Mutational analysis of a minibinder against a bacterial nucleotidyltransferase domain protein

The target is a bacterial polymerase beta nucleotidyltransferase domain-containing protein, possibly a single domain of it.

Target sequence: MPRELIEIDREKLKAYVTEKLYCFNEIAGVYLFGSAVDKMRPESDIDLGIITVPGAVKSEIELELFLEKLHLSLRNFEGHSFDLVSVTDANVILAFEILRYGIPIFIKDEDVVSDVIEHVSRKYADVYPRYKKALELIRSEY

Starting minibinder sequence: MESIKEKAREFLKIFREMGFSDSEGLDILFDAQREIFSDNPDSEEARIFMEELIRYYPKILREER

Structure prediction before any mutation:
Amino acid sequence: MPRELIEIDREKLKAYVTEKLYCFNEIAGVYLFGSAVDKMRPESDIDLGIITVPGAVKSEIELELFLEKLHLSLRNFEGHSFDLVSVTDANVILAFEILRYGIPIFIKDEDVVSDVIEHVSRKYADVYPRYKKALELIRSEY
Amino acid sequence: MESIKEKAREFLKIFREMGFSDSEGLDILFDAQREIFSDNPDSEEARIFMEELIRYYPKILREER
């Protein structure tokens, strides 16, 4: 069964997410990524990448609680749930994809966001050849 | 499924030799699953391979601690 892809009004989404999340001092910036950047299935989640201020979230447990707090603040947007990823703590391949191909929703701390972009770009260049080879090895075994 | 369990052990060893942490290795497996399913959306073989590999890999990590 083909299901019609839909487009989400980006300016309305940007305003909504900003209204809900801008008040959190732990956030340096928020990016939209994934299928919601272009066209998405009606049932798909909206993917957000969260960049945190250094030192604001100090452990994996604190990060999980913080993301749940953000998720509760966001609720649903036009029937879509949100799926949250910490860019700061994501594997470097995903972090690079979010920052390179995603769309900034808002940036509260330009210096922090710029530092994260530089750091991720450097690590991506270092990791990507090994990562690609590892994927090829898995695919060759199936 | 013994051969898939043996592959999981081999991948763990290879990923460590390549310099990945164990959590990075798990992330690579999930990324590989997404790509393999995208390239082979109707393949039962691909589905079984990746599901069993991801099932066994965490168990092997616990055994080796």

All structures and effects are computed rather than measured, with each outcome drawn from a comparison of predicted complexes.

In round 1, Leu29Ala is made in the starting design, which serves as the first reference, and the binder is predicted to hold the target more loosely. Leu29, in the binder's second helix, rests against target Ile138. Alanine is probably too short to preserve this hydrophobic contact, although the variant cannot be placed reliably on the target. The mutation is discarded.

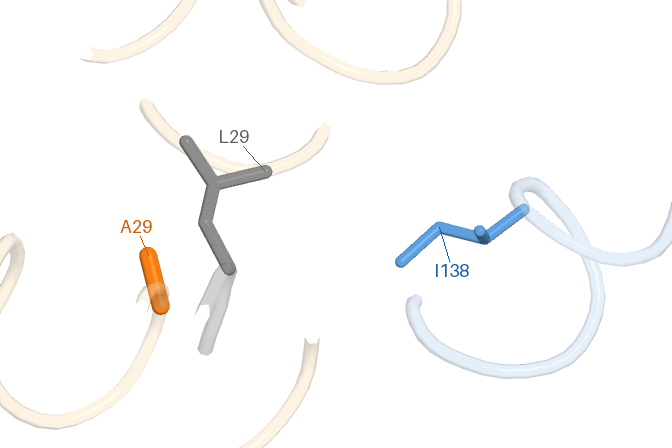
Leu29Ala beside target Ile138, with the old side chain in gray, the new one in orange and the target in blue. Dashes in these pictures mark polar contacts in a single prediction; the text counts only contacts that most of the models share.

When Leu29Phe is introduced into the reference in round 2, predicted binding is weakened. Phenylalanine keeps the position hydrophobic but offers target Ile138 a larger, rigid ring, and the resulting complex is uncertain. Since a smaller and a larger side chain both do worse, the site seems to suit the size and shape of leucine, which is retained.

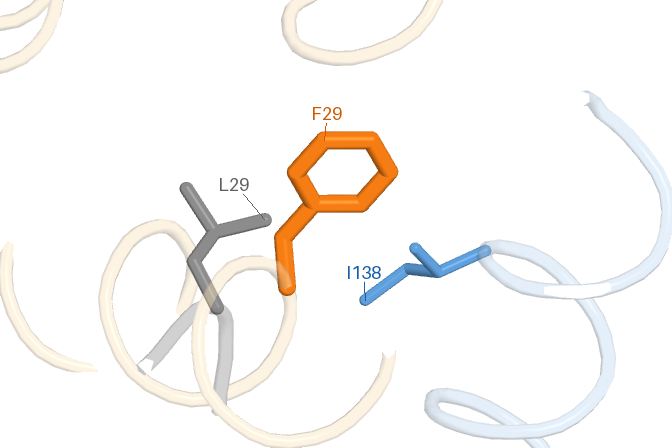
Leu29Phe near target Ile138, with the variant superimposed on the earlier design.

Round 3 combines Glu45Gly and Ala46Leu, and the computed outcome is a loss of binding. Both positions lie in the binder's third helix, where Ala46 sits against target Tyr142 and Glu45 only grazes it. Glycine may destabilize the helix, or leucine may crowd the tyrosine, but the two effects cannot be separated and the variant has no dependable bound structure. Neither mutation is kept.

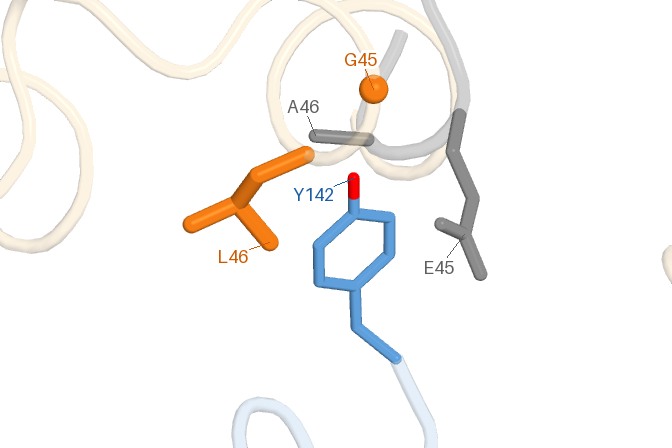
Glu45Gly and Ala46Leu beside target Tyr142.

Once Phe11Tyr is made in round 4, the binder is expected to bind more tightly. Phe11, in its first helix, lies against target Leu137, Ile138 and Glu141. Tyrosine preserves the contacts with the two hydrophobic residues and forms a hydrogen bond to Glu141, so its hydroxyl probably suits the polar edge of this patch. Elsewhere, binder Ile36 reaches target Ile138 and binder Met50 reaches target Tyr142, while binder Glu10 comes close to the like-charged target Glu141. The variant becomes the reference.

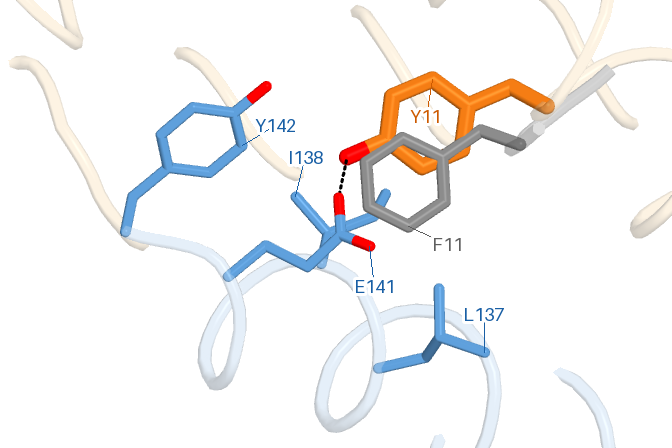
Phe11Tyr among target Leu137, Ile138, Glu141 and Tyr142.

When Met18Tyr and Phe20Gln are introduced together in round 5, modelled binding is greatly weakened. In the reference, binder Met18 makes a backbone hydrogen bond with target Arg130 and touches target Lys133 and Ala134. Phe20, in the binder loop that follows, nestles against target Arg130, Tyr131 and Ala134. The variant's placement is unresolved, and either a bulky ring at position 18 or a polar amide at position 20 could be responsible. Both are dropped.

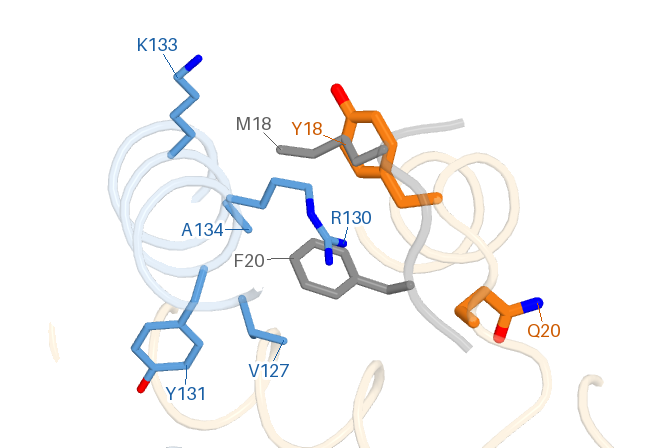
Met18Tyr and Phe20Gln overlaid on the earlier design, near target Arg130, Tyr131, Lys133 and Ala134.

In round 6, the predicted outcome of Ile36Phe is no real change in binding. Ile36, in the binder's second helix, contacts target Ile138 and Arg139. Phenylalanine keeps the arginine contact but meets target Leu135 instead of Ile138, apparently an even exchange of hydrophobic partners. The reference stays as it is.

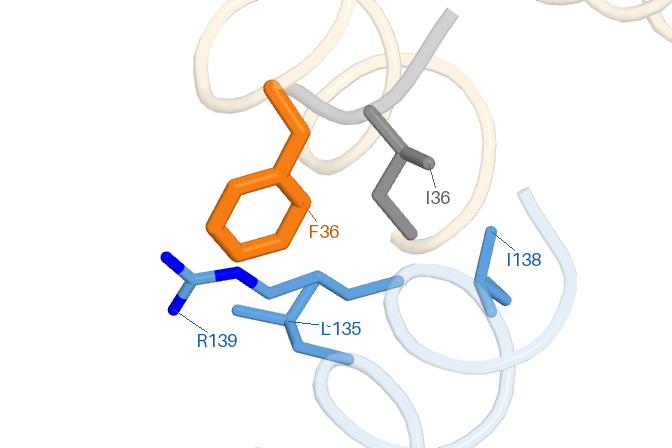
Ile36Phe with target Leu135, Ile138 and Arg139.

With Glu24Ile and Leu29Met in place in round 7, the binder is predicted to bind far more loosely. Neither second-helix residue does much at the reference interface: Glu24 has no consistent partner, and Leu29 now only brushes target Ile138. These contacts do not explain so large a loss, and the variant yields no trustworthy complex to inspect. The pair is rejected.

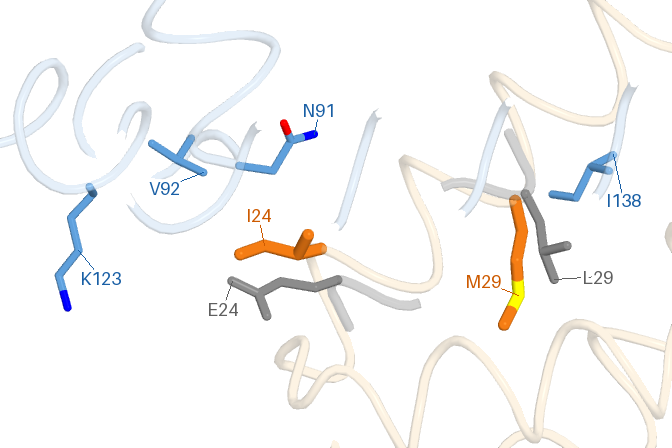
Glu24Ile and Leu29Met with target Asn91, Val92, Lys123 and Ile138.

When Phe20Glu is introduced alone in round 8, computed binding is sharply weakened. The mutation replaces the ring lying against target Arg130, Tyr131 and Ala134 with a carboxylate, and no well-defined binding mode emerges. Although the arginine might seem to invite an acidic partner, the result suggests that nonpolar coverage matters more here than charge pairing. Binder Phe20 is retained.

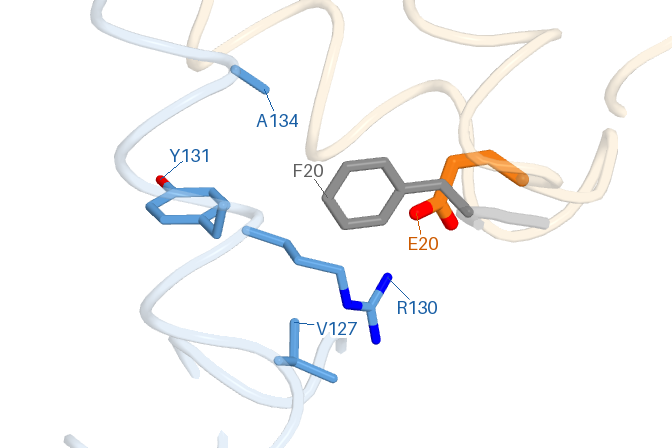
Phe20Glu superimposed on the earlier design, near target Val127, Arg130, Tyr131 and Ala134.

Round 9 pairs Phe20Met with Ile28Leu, and the predicted outcome is a large loss of binding. Binder Phe20 and Ile28, the latter in the second helix, both bear on target Tyr131 and Ala134. The replacements are hydrophobic too, yet the variant cannot be positioned with confidence. This patch may therefore depend on side-chain shape, although neither mutation can be blamed individually. Neither is carried forward.

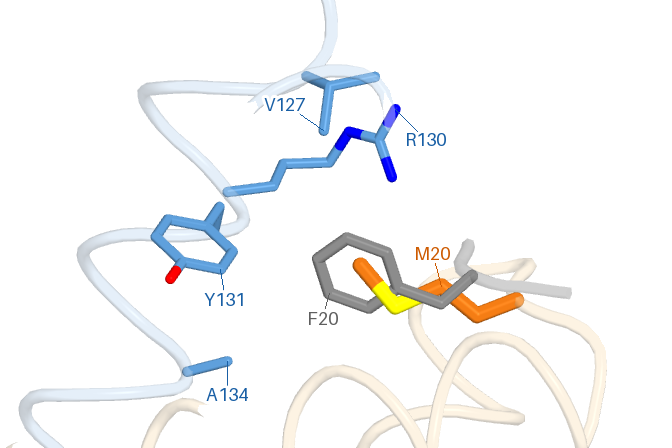
Phe20Met overlaid on the earlier design, beside target Val127, Arg130, Tyr131 and Ala134.

Once Asp31Tyr is made in round 10, the modelled binder holds the target more tightly. Asp31, in its second helix, touches and hydrogen bonds to target Tyr131. The tyrosine gives up that partner and lies against target Ile93 and Glu97. Binder Ser23 also gains a hydrogen bond to target Asn91, binder Glu24 settles against the same asparagine, and binder Phe15 regains contact with target Ile138. The larger side chain plausibly helps extend the interface onto a second stretch of the target. This variant becomes the reference.

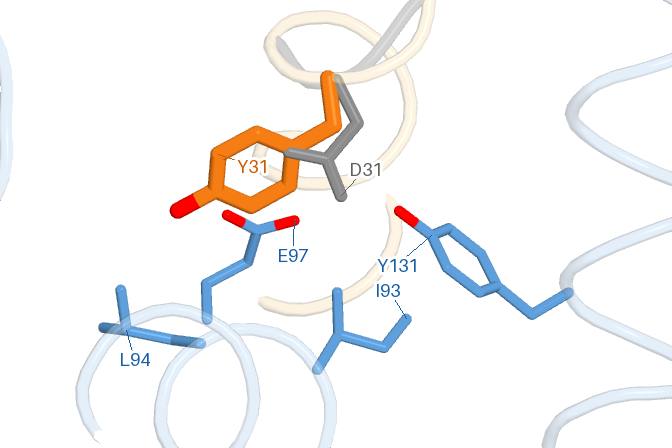
Asp31Tyr with target Ile93, Leu94, Glu97 and Tyr131, with the previous binder superimposed on the new complex.

When Glu24Tyr is introduced in round 11, predicted binding is severely weakened. Binder Glu24 now rests against target Asn91 and Ile93, within the newly engaged region. A stiff aromatic ring may not fit where the flexible glutamate does, but the variant's structure on the target is too uncertain to confirm this. Glutamate stays.

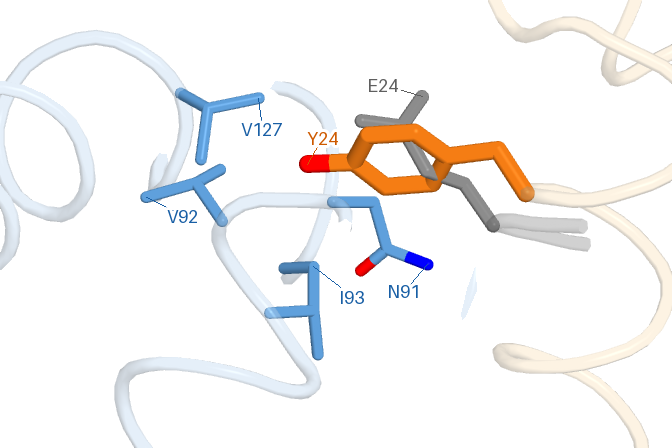
Glu24Tyr near target Asn91, Val92, Ile93 and Val127.

In round 12, the computed outcome of Lys7Phe with Ala46Thr is a large loss of binding. Lys7, in the binder's first helix, forms a salt bridge with target Glu141 that phenylalanine cannot make. Binder Ala46 only skims target Tyr142 at this stage, but threonine is bulkier and less favorable in a helix. Either mutation could contribute, and no reliable complex is obtained. The reference is unchanged.

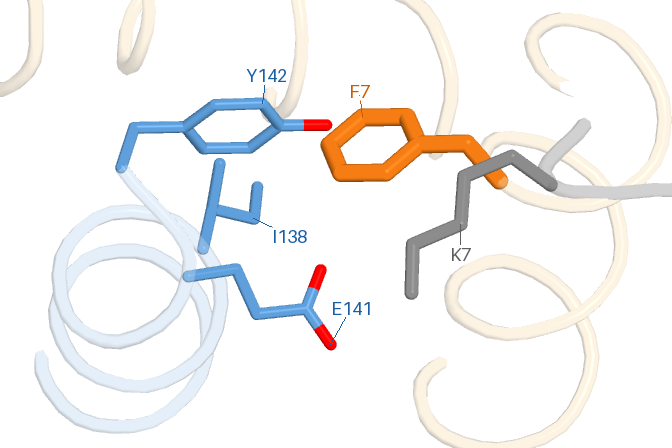
Lys7Phe superimposed on the earlier design, near target Ile138, Glu141 and Tyr142.

With Tyr11Gly in place in round 13, the binder is expected to bind much more loosely. Binder Tyr11 covers target Ile138 and hydrogen bonds to target Glu141. Glycine has no side chain for either role and may also loosen the first helix, which would account for the poorly defined complex. The tyrosine is kept.

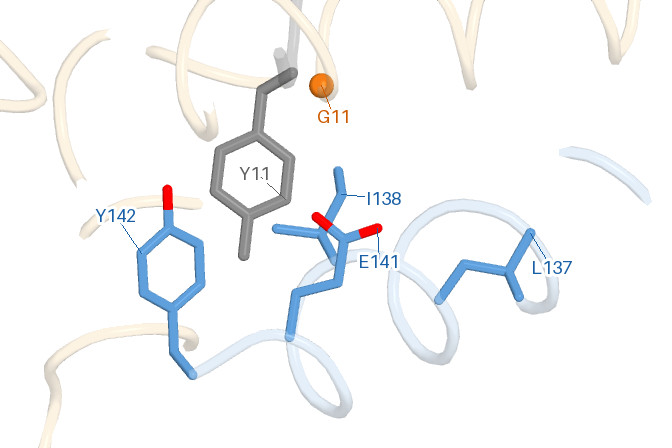
Tyr11Gly with target Leu137, Ile138, Glu141 and Tyr142.

When Ile36Phe and Phe49Tyr are introduced together in round 14, predicted binding is improved. Binder position 36 trades target Ile138 and Tyr142 for Leu135 while keeping Arg139. In the binder's third helix, Tyr49 leans on target Tyr142 as the phenylalanine did, with no new hydrogen bond to the target evident. Ile36Phe alone made little difference in round 6, but the reference has since changed, so the gain cannot be assigned to Phe49Tyr. Both mutations enter the reference.

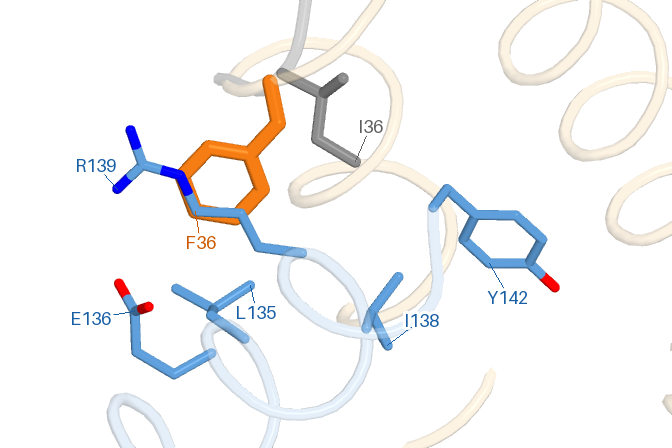
Ile36Phe among target Leu135, Ile138, Arg139 and Tyr142.

In round 15, the modelled outcome of Tyr49Leu is a steep loss of binding. The mutation removes the aromatic ring that meets target Tyr142, and the binder's position becomes uncertain. Phenylalanine and tyrosine both support this contact, which suggests that it needs a broad, flat face that leucine lacks. Binder Tyr49 remains.

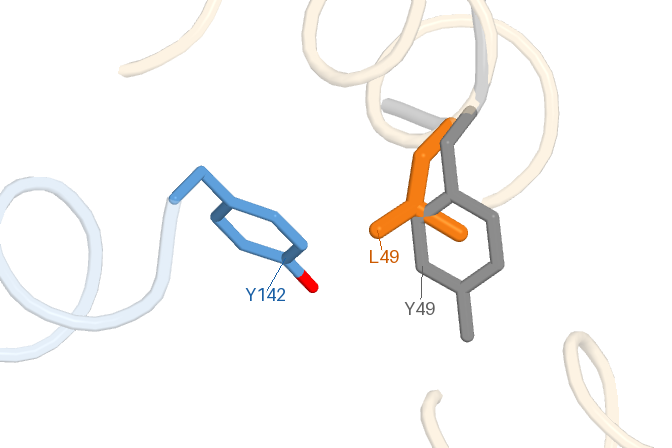
Tyr49Leu overlaid on the earlier design, beside target Tyr142.

Once Arg34Lys is made in round 16, the binder is predicted to bind more tightly. Arg34, in its second helix, forms a salt bridge with target Glu97, whereas the lysine keeps the positive charge but finds no lasting partner on the target. The contacts do not explain the gain, although exposed salt bridges often contribute little net stability. The variant becomes the reference.

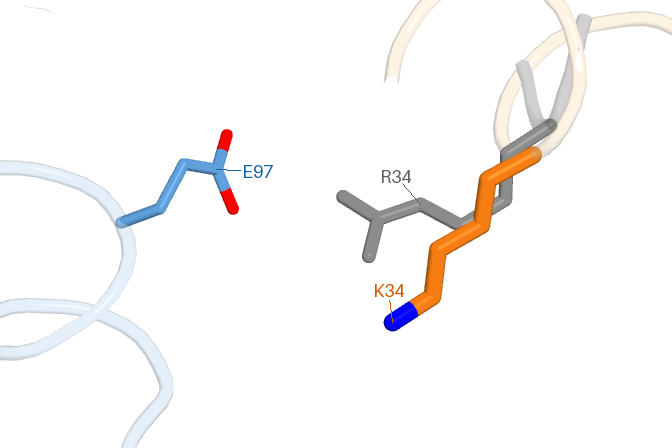
Arg34Lys near target Glu97.

When Glu10Arg and Tyr31Met are introduced in round 17, computed binding is weakened. In the binder's first helix, Arg10 replaces a like-charge approach to target Glu141 with a salt bridge. Binder Met31 still meets target Ile93 and Glu97 and adds Tyr131. Binder Lys7 also gains a hydrogen bond to target Tyr142, while binder Tyr11 and Phe20 gain packing against target Glu141 and Ile93, respectively. These apparently favorable contacts leave the loss unexplained. Removing the ring at position 31 may outweigh them, but neither mutation is tested alone. Both are discarded.

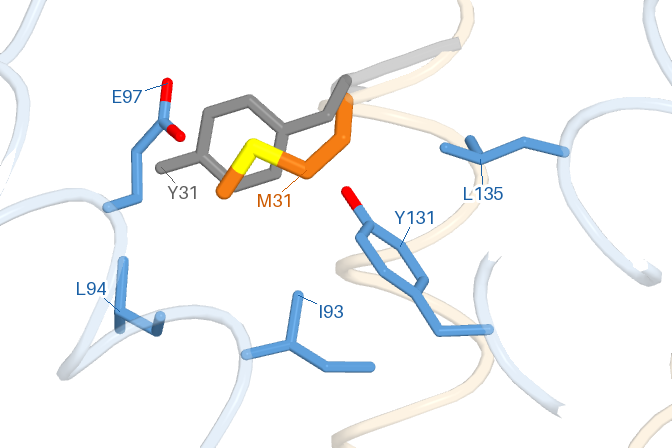
Tyr31Met among target Ile93, Leu94, Glu97, Tyr131 and Leu135.

Round 18 combines Tyr31Asp with Arg65Gln, and the predicted outcome is a large loss of binding. The binder's terminal residue 65 makes no persistent target contact in either form, while its Asp31 leaves target Ile93 and Glu97 and again hydrogen bonds to target Tyr131. Binder Ser23 and Glu24 lose target Asn91, and binder Phe20 loses target Ala134. New contacts from binder Phe15, Met18 and Phe36 to target Ala134, Arg130 and Ile138, respectively, evidently do not compensate. Because this largely reverses round 10, Tyr31Asp is the likelier cause. Neither mutation is kept.

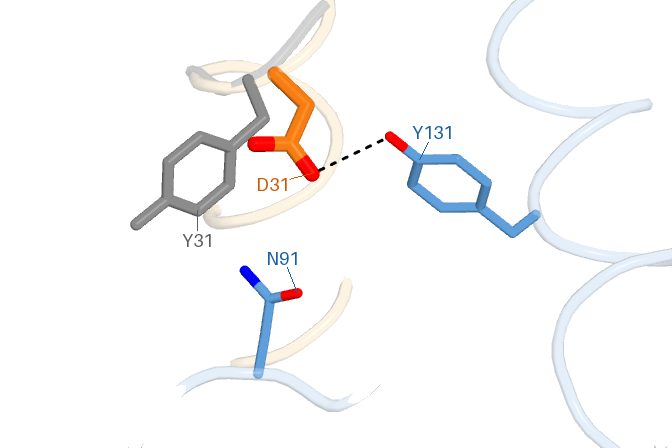
Tyr31Asp with target Asn91 and Tyr131, with the previous binder superimposed on the new complex.

The best design overall is the reference established in round 16. It carries Phe11Tyr, Asp31Tyr, Arg34Lys, Ile36Phe and Phe49Tyr, has a confidently modelled interface, and is predicted to bind far better than the starting design.

Final sequence: MESIKEKAREYLKIFREMGFSDSEGLDILFYAQKEFFSDNPDSEEARIYMEELIRYYPKILREER

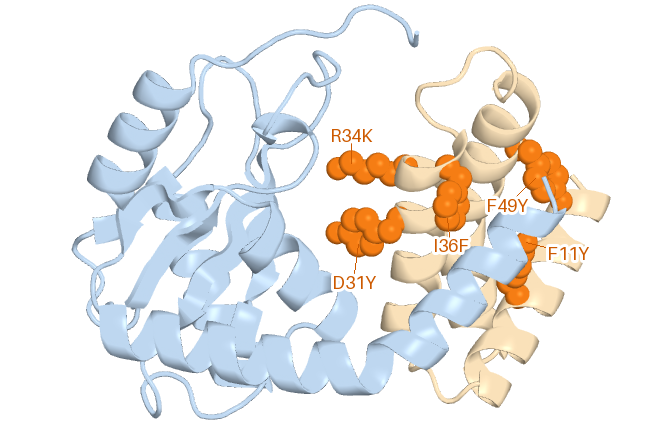
The whole final complex, with the target in pale blue, the binder in pale orange and the side chains that differ from the start as orange spheres.

The predictions favor a binder that covers the target surface from Arg130 to Tyr142 with closely fitting hydrophobic and aromatic side chains. At one end, binder Met18, Phe20 and Ile28 gather around target Ala134, with the latter two also meeting target Tyr131. At the other, a tyrosine at binder position 11 combines contact with target Ile138 and hydrogen bonds to target Glu141 and Tyr142, while binder Lys7 supplies a positive partner for that glutamate. Target Tyr142 appears to prefer an aromatic ring at binder position 49, with the best design pairing tyrosine there and phenylalanine at position 36. The predictions also favor tyrosine at binder position 31, reaching target Ile93 and Glu97, accompanied by polar binder residues Ser23, Glu24 and Asp27 around target Asn91. Lysine is preferred to arginine at binder position 34, for reasons that remain unclear.

The predictions argue against removing the binder's rings at positions 11, 20, 31 and 49, placing an acid at position 20 or a tyrosine at position 24, and replacing Leu29 with alanine or phenylalanine. Larger residues at position 46 are also suspect, although they are tested only alongside other mutations. Added contacts and salt bridges do not by themselves signal better predicted binding to this target.